# Changing a helical minibinder against Bacillus Cas2

The target was Cas2 from Bacillus, a CRISPR-associated protein of the family that works with Cas1 to acquire new spacers.

Target sequence: MEPNKIYLFTFHCSRKEKWTIDCINERMTKLYNIKKVHNHSFLIKTTEDINILEKYLMACFDRSDTYFLVDISDQKSKFQHIEDGNISGWIENI

The starting design was a 67-residue minibinder: SEEQEFQRLSMRIQVMLEEGAGMSKKEARRELRKILRNVNSSKLLKRFEEVFEELYEEVQRRRRRRN

The predicted pose of the binder on its target:
Amino acid sequence: MEPNKIYLFTFHCSRKEKWTIDCINERMTKLYNIKKVHNHSFLIKTTEDINILEKYLMACFDRSDTYFLVDISDQKSKFQHIEDGNISGWIENI
Amino acid sequence: SEEQEFQRLSMRIQVMLEEGAGMSKKEARRELRKILRNVNSSKLLKRFEEVFEELYEEVQRRRRRRN
């Protein structure tokens, strides 16, 4: 896979929220080409396969947590007040 | 770009180390070489040789803390 894909990743913690958020923030820092929507939601730009990306992120979660990961590369999007700004240009620059 | 490739391969290596519970360092290096077998950049190969041991030890530390 040479072209970038954009993934939406969102999750919910029922226990140990701080640990899980810290783990996810650390992994997002290593990915670096990400935009934070809020504490439980990220956009990720990568050439990597969704299955590998899921395995990379799921290490932060236990059985009581939930997450959702979807490829939105070909999808139109609308948004407001995203904490990490300049997102329109970032989305279009693949 | 070489930076994109480094990030992608780093992700795969970390996944391999985490899924490979109980692998010795020697076994993990063998799996590393499989992931890197099609990499032509000597610069990337050198980067991974330099960071591999630290990645391996980080994964082992994390595994011990999680119980």
């Amino acid at each position: 896979m040479e072209p970038n894909k954009i993934y939406l990743f969102t999750f919910h913690c029922s226990r140990k929220e701080k640990w899980t958020i810290d783990c996810i923030n650390e992994r997002m820092t290593k990915l670096y080409n990400i935009k934070k929507v809020h504490n439980h939601s990220f956009l990720i730009k990568t050439t990597e396969d969704i299955n590998i990306l899921e395995k990379y992120l799921m290490a932060c979660f236990d059985r009581s947590d939930t997450y959702f990961l979807v490829d939105i590369s070909d999808q139109k999007s609308k948004f407001q007040h995203i904490e990490d700004g300049n997102i329109s240009g970032w989305i279009e620059n693949i | 770009s070489e930076e994109q490739e480094f990030q992608r391969l780093s992700m795969r290596i970390q996944v391999m180390l985490e899924e490979g519970a109980g692998m010795s360092k020697k076994e993990a290096r063998r799996e590393l070489r499989k992931i890197l077998r099609n990499v032509n950049s000597s610069k990337l190969l050198k980067r991974f040789e330099e960071v591999f041991e630290e990645l391996y030890e980080e994964v082992q530390r994390r595994r011990r803390r999680r119980n």

The site spanned two helical stretches of the target, one running from Trp19 to Lys30 and the other from Ile52 to Ala59, along with loop residues such as Leu31, Tyr32 and Glu48. The binder met it with helices 1 and 3.

All structures and effects on binding described here were computed, not measured. Each step was compared with the parent sequence, the best design up to that point, and its changes were dropped unless noted as kept. Changes always refer to binder residues.

## Step 1: R12I/V15Y

In helix 1, Arg12 formed a salt bridge with target Glu48 and touched Ile52, while Val15 rested against target Lys55 and Tyr56. The modelled interface deteriorated. The variant could not be placed reliably, so either the lost charge pair or the bulk of tyrosine may have been responsible.

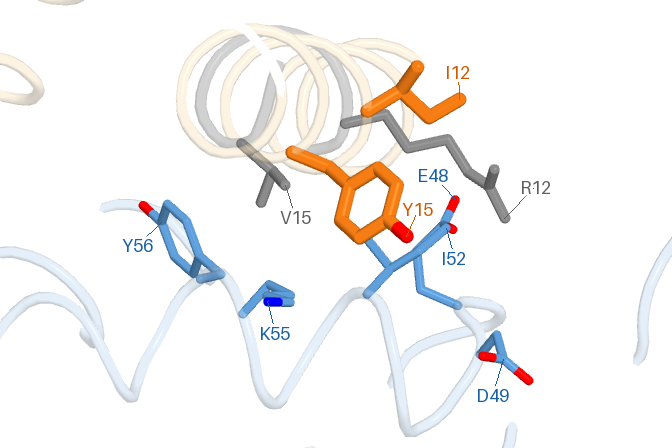
R12I/V15Y beside target Glu48, Ile52, Lys55 and Tyr56, with old side chains in gray, new ones in orange and target residues in blue. Here and below, any dashes link polar atoms that lie close in one sampled model; a bond that most other predictions lack is treated as absent in the text.

## Step 2: Q7K/R12S

Gln7, in helix 1, lay against target Tyr32, and Arg12 bridged to target Glu48. Predicted affinity was lower, and again no trustworthy complex emerged. Both steps had removed Arg12, which hinted that its salt bridge mattered, though neither changed it alone.

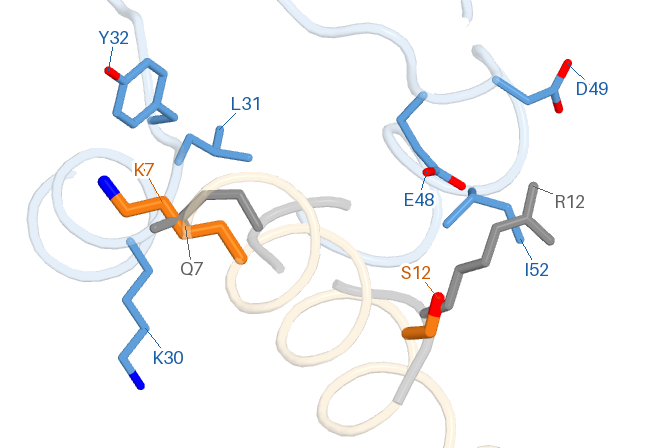
Q7K/R12S with target Leu31, Tyr32, Glu48 and Ile52.

## Step 3: R66L

Arg66, at the end of helix 3, leaned on target Trp19. The change was predicted to be harmless. Leucine touched the same ring, suggesting that this contact did not need a charge.

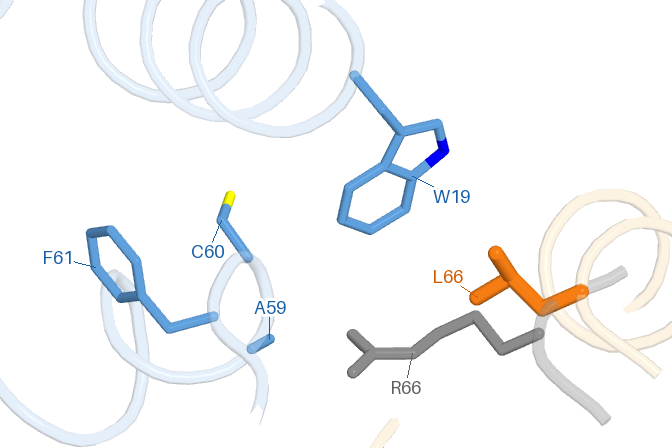
R66L with target Trp19, Ala59, Cys60 and Phe61.

## Step 4: S10L/R62I

Ser10, in helix 1, had no consistent partner. Arg62, in helix 3, paired with target Glu26 but also sat near the positive Arg27 and Lys30. The modelled interface improved greatly, and both changes were kept.

Leu10 lay along target Lys30, and Ile62 met Trp19. Binder Gln7 gained hydrogen bonds to target Thr46 and the Lys45 backbone, while binder Arg8 lost its salt bridge to Glu48. Added nonpolar contact and relief of charge repulsion probably outweighed the lost salt bridges, but the share of each change was unresolved.

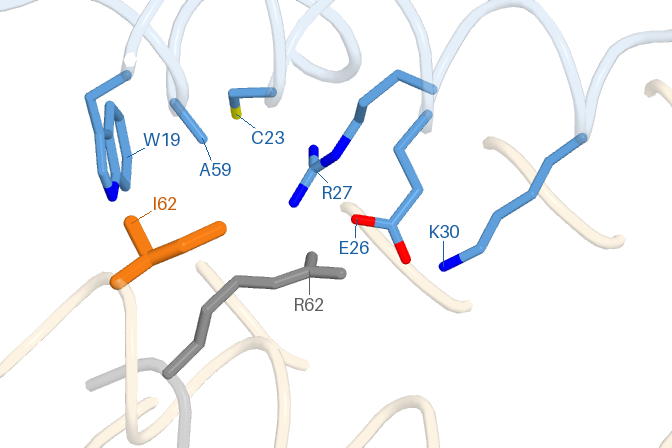
R62I with target Trp19, Cys23, Glu26, Arg27 and Lys30.

## Step 5: L10M/E19Q

Leu10 touched target Lys30, and Glu19, in helix 1, formed a salt bridge with target Lys55. This pair was computed to be strongly unfavorable, leaving no dependable binding geometry. Glutamine lacks the charge for that bridge and methionine is more flexible than leucine, so either could have contributed.

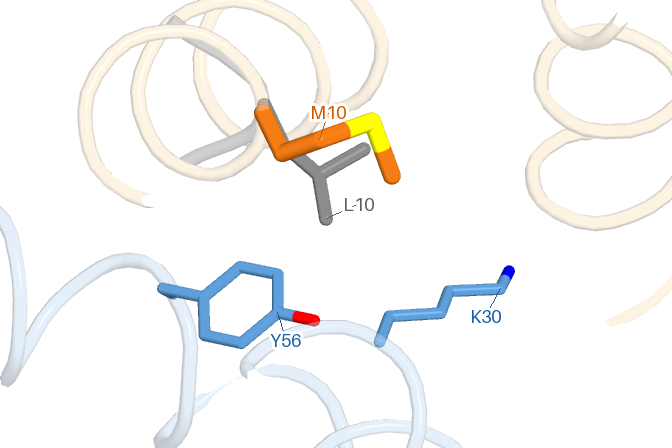
L10M with target Lys30 and Tyr56.

## Step 6: E58R

Glu58, in helix 3, sat near the like-charged target Glu26 and paired with Lys30. Predicted affinity was far lower, and the binder's position became uncertain. Arginine might have suited Glu26, but it would also have faced Arg27 and Lys30, and those basic neighbors seemed to dominate.

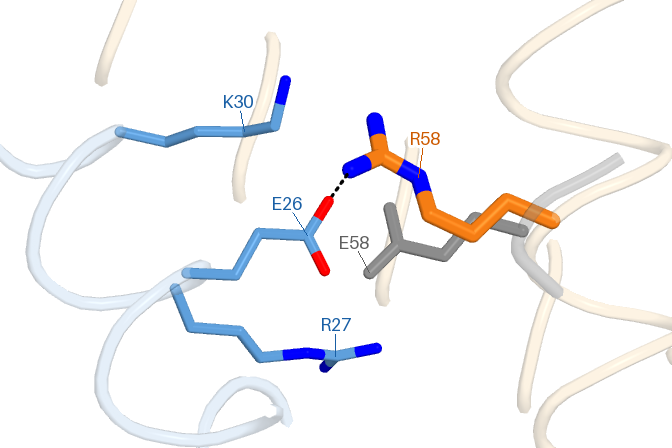
E58R with target Glu26, Arg27 and Lys30.

## Step 7: R65A

Arg65, late in helix 3, lay against target Trp19. Trimming it was predicted to be very harmful. Alanine still touched the ring, and its backbone hydrogen-bonded to target Lys16, but the distant binder Gln7 lost its hold on Thr46. The local contacts did not explain so large an effect.

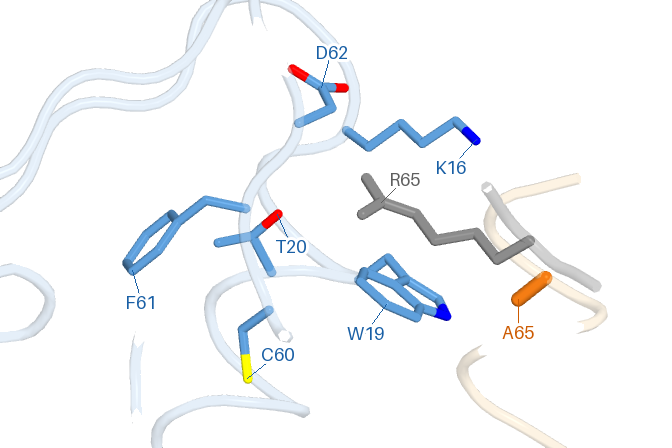
R65A with target Lys16, Trp19, Cys60 and Phe61.

## Step 8: K46R/R65A

Binder Lys46, in helix 3, had no regular contact with the target, and Arg65 touched target Trp19. The modelled interface deteriorated sharply. Arg46 found no partner, Ala65 stayed on Trp19, and binder Gln7 lost its bonds to target Thr46 and the Lys45 backbone. With or without K46R, alanine at 65 came with a loosening of helix 1 at that spot.

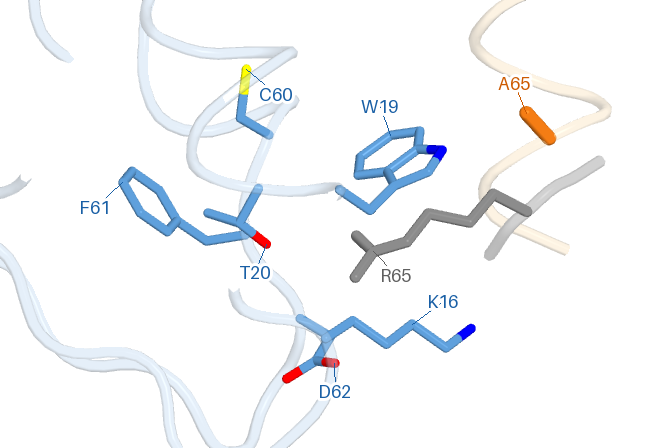
R65A with target Lys16, Trp19, Thr20 and Phe61.

## Step 9: M11L

Met11, in helix 1, nestled among target Leu31, Glu48, Leu53 and Tyr56. The change was computed to be highly unfavorable, and no credible complex was obtained. Leucine is just as nonpolar but shorter and branched, so this pocket probably needed methionine's reach and flexibility.

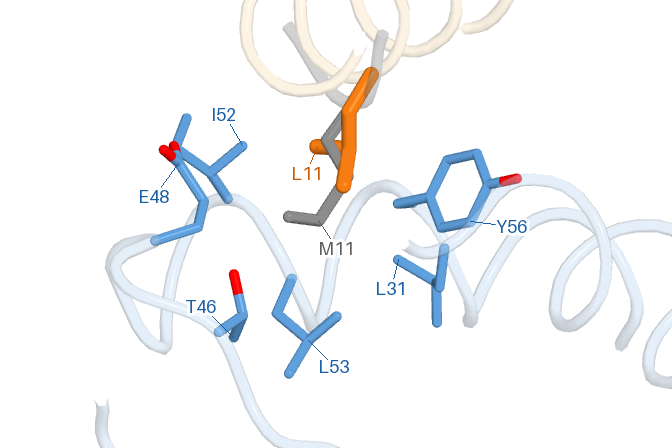
M11L with target Leu31, Glu48, Ile52, Leu53 and Tyr56.

## Step 10: E19D/E58N

Binder Glu19 paired with target Lys55, and Glu58 paired with target Lys30 while lying near Glu26. Predicted affinity was lower. The shorter Asp19 no longer held Lys55, and Asn58 hydrogen-bonded to Glu26 instead of bridging to Lys30. That neutral bond apparently did not make up for the lost charge pairs.

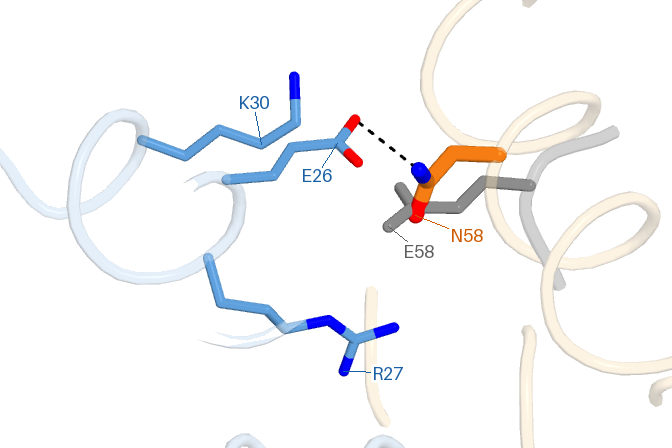
E58N with target Glu26, Arg27 and Lys30.

## Step 11: I62A

Ile62 sat against target Trp19. The modelled interface deteriorated badly. Alanine made no lasting contact, and in helix 1, Gln7 let go of target Thr46 and Leu10 of target Lys30. This single change suggested that nonpolar bulk at 62 helped seat the whole binder.

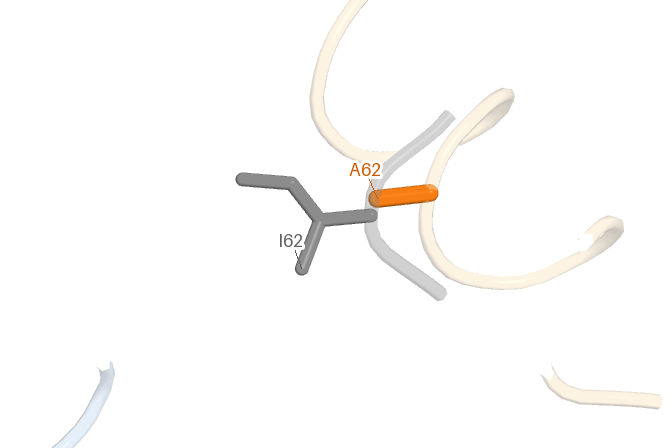
I62A, with the old binder laid onto the new pose and no target residue close enough to draw.

## Step 12: E18D

Glu18, in helix 1, formed a salt bridge with target Arg27 and touched Ala59. Shortening it was predicted to be helpful, and Asp18 joined the parent sequence. It had the same partners, so the contacts did not explain the gain; perhaps the shorter acid gave up less freedom in making the bridge.

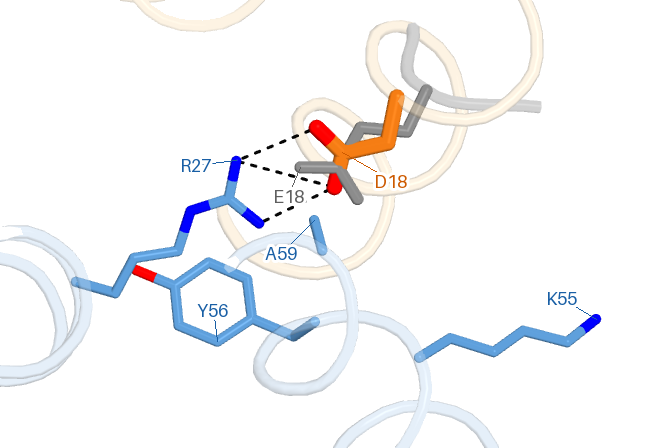
E18D with target Arg27, Lys55, Tyr56 and Ala59.

## Step 13: Q4E/Q7H

Gln4, early in helix 1, only grazed target Asn4 and Thr47. Gln7 hydrogen-bonded to target Thr46 and the backbones of Leu31 and Lys45. The pair was computed to be unfavorable. Glu4 remained marginal, while His7 bonded to the target's Lys30 backbone and lay against Leu31 and Tyr32. Losing Thr46 was a plausible cause, though Q4E could not be excluded.

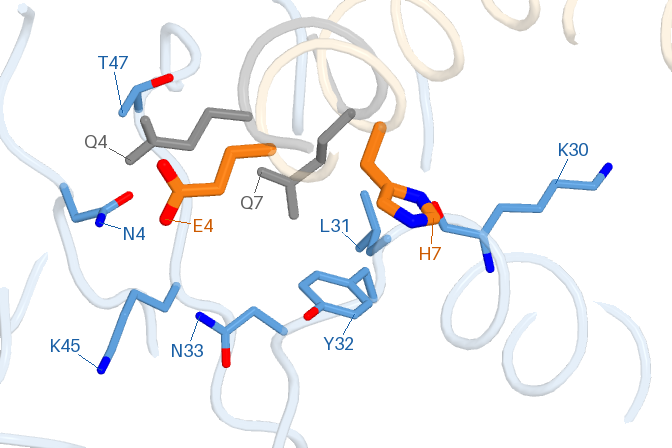
Q4E/Q7H with target Asn4, Lys30, Leu31, Tyr32, Lys45 and Thr47.

## Step 14: G22S/R65A

Gly22, in a binder loop, had no stable partner. Arg65 touched target Trp19 and now bonded through its backbone to Lys16. Predicted affinity was about the same. Ser22 stayed clear of the target, and Ala65 kept Trp19 without the Lys16 bond.

The contrast with steps 7 and 8 suggested that the cost of R65A depended on its background. Asp18 or Ser22 may have compensated, but the contacts did not show how.

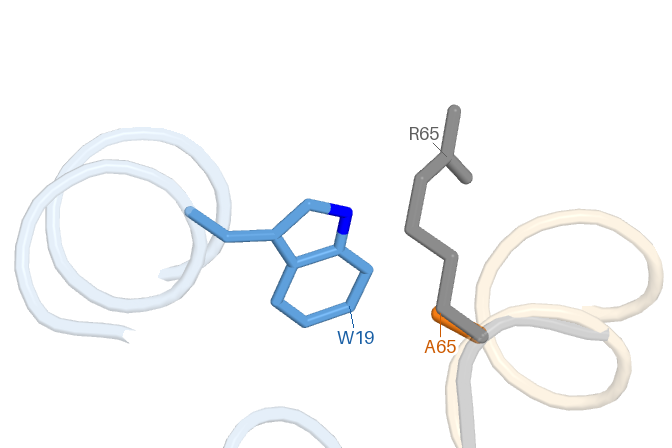
R65A with target Trp19.

## Step 15: R61E

Arg61, in helix 3, formed a salt bridge with target Glu26. Reversing its charge was predicted to be harmless. Glu61 made no persistent contact, so that bridge had probably contributed little.

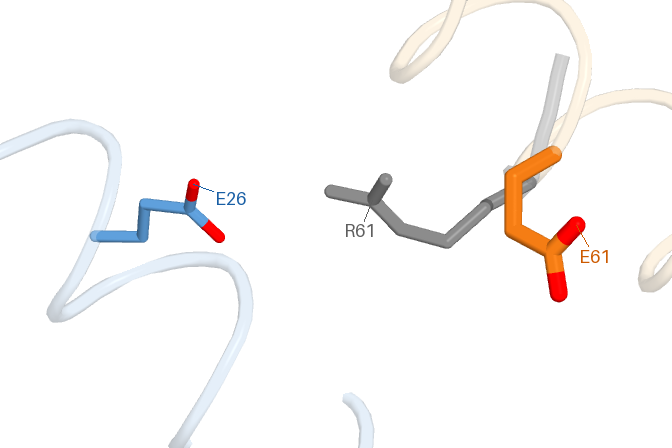
R61E with target Glu26.

## Step 16: Q7E/L10F

Gln7 bonded to target Thr46 and the Leu31 and Lys45 backbones, and Leu10 touched target Lys30. The modelled interface was essentially no better or worse.

Glu7 kept the Thr46 bond and added one to the Tyr32 backbone, Phe10 reached target Tyr56 as well as Lys30, and binder Arg8 engaged Thr47. However, binder Glu58 lost its bridges to target Arg27 and Lys30, and binder Leu55 came off Lys30. Gains and losses may have cancelled.

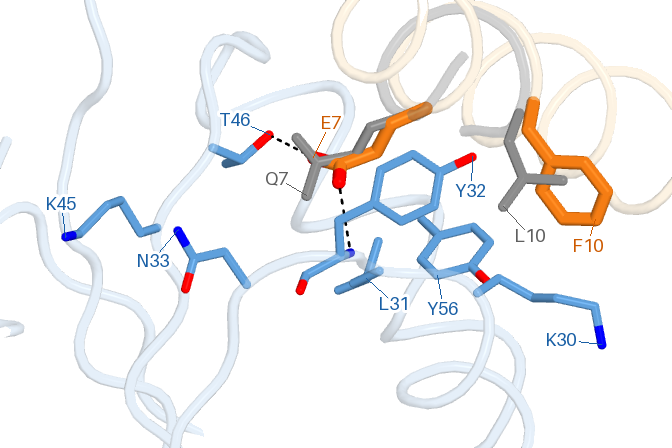
Q7E/L10F with target Lys30, Leu31, Tyr32, Thr46 and Tyr56.

## Step 17: Q7E/R65K

Gln7 had the same partners, including target Thr46, and Arg65 contacted target Trp19 and Lys16. Predicted affinity was higher, and both changes were carried forward.

Glu7 lay against target Leu31 and Tyr32 and bonded to Thr46 and the Tyr32 backbone, a setting that suits a carboxylate as a hydrogen-bond acceptor. Binder Gln4 and Arg8 engaged target Thr47, this time without the losses at Glu58. Lys65 preserved arginine's contacts. The new interactions clustered around position 7, but neither change was tested alone.

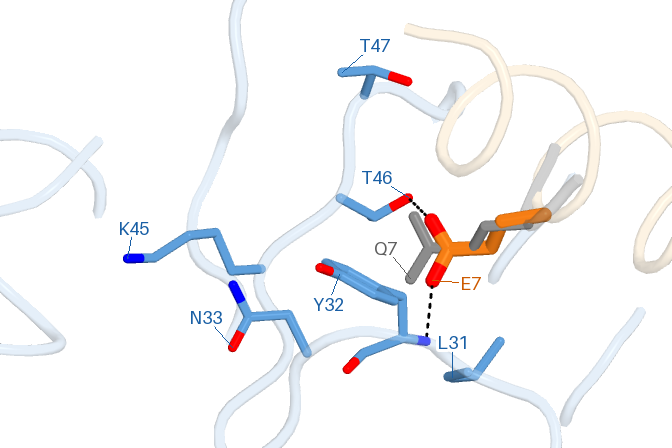
Q7E with target Leu31, Tyr32, Thr46 and Thr47.

## Step 18: E7P/E54T

Glu7 bonded to target Tyr32 and Thr46, while Glu54, in helix 3, lay near the like-charged target Glu26. Together the changes were predicted to be severely harmful. Pro7 still touched Leu31 and Tyr32 but lost the hydrogen bonds, binder Arg8 lost its bond to Thr47, and Thr54 found no partner. Proline also tends to distort helices, making it the likelier culprit.

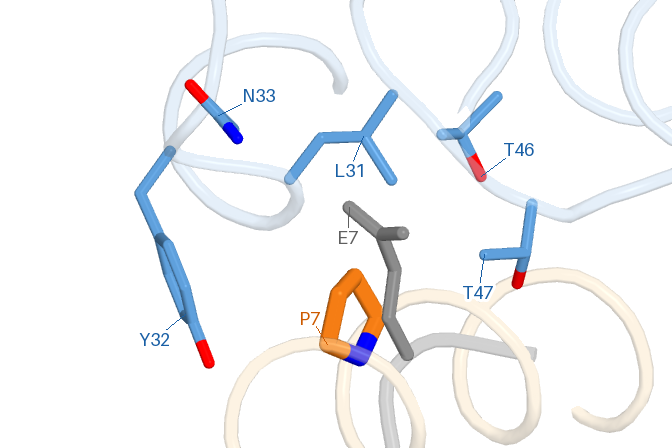
E7P with target Leu31, Tyr32, Thr46 and Thr47.

## Step 19: R8K

Arg8, in helix 1, hydrogen-bonded to target Thr47 and lay against Glu48. The change was computed to be neutral. Lys8 traded Thr47 for a salt bridge with target Glu2, and binder Arg12 came off Ile52. Either basic side chain seemed able to find a partner here.

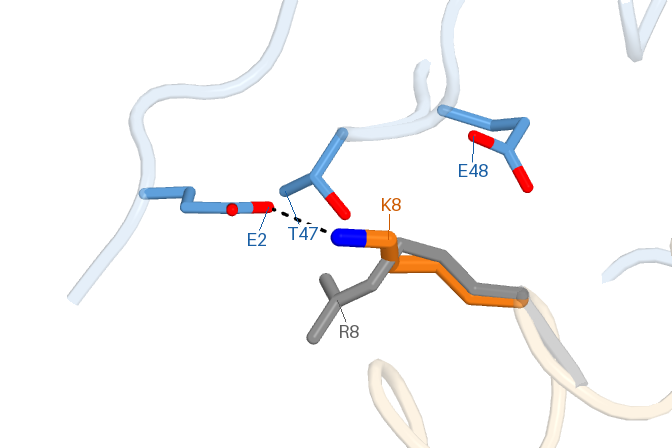
R8K with target Glu2, Thr47 and Glu48.

## The final design

The best design came from step 17 and carried Q7E/S10L/E18D/R62I/R65K. Its modelled interface was confidently placed and far better than the starting one.

Final sequence: SEEQEFERLLMRIQVMLDEGAGMSKKEARRELRKILRNVNSSKLLKRFEEVFEELYEEVQRIRRKRN

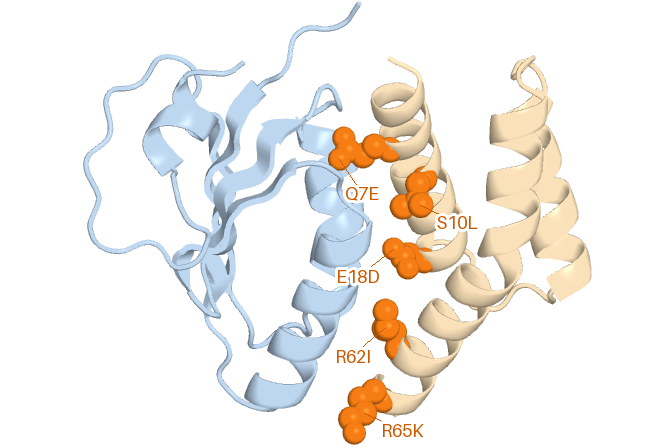
The final complex, with the target in pale blue, the binder in pale orange and side chains that differ from the start as orange spheres.

## What the predictions favored

Along helix 1, the predictions favored methionine at 11, reaching among target Leu31, Leu53 and Tyr56, and a nonpolar residue such as leucine at 10, against Lys30. Position 7 suited glutamate or glutamine, both able to hydrogen-bond to target Thr46. A short acid was preferred at 18, facing Arg27. Arg12 and Glu19, paired with target Glu48 and Lys55, appeared worth keeping, as did the small Val15, although none was changed alone.

On helix 3, they favored isoleucine at 62, against target Trp19 and Cys23, and glutamate at 58, facing Arg27 and Lys30. A long basic residue was the safer choice at 65, while positions 8, 61 and 66 tolerated the alternatives tried.

The clearest things to avoid were leucine at 11, arginine at 58, alanine at 62 and, probably, proline at 7.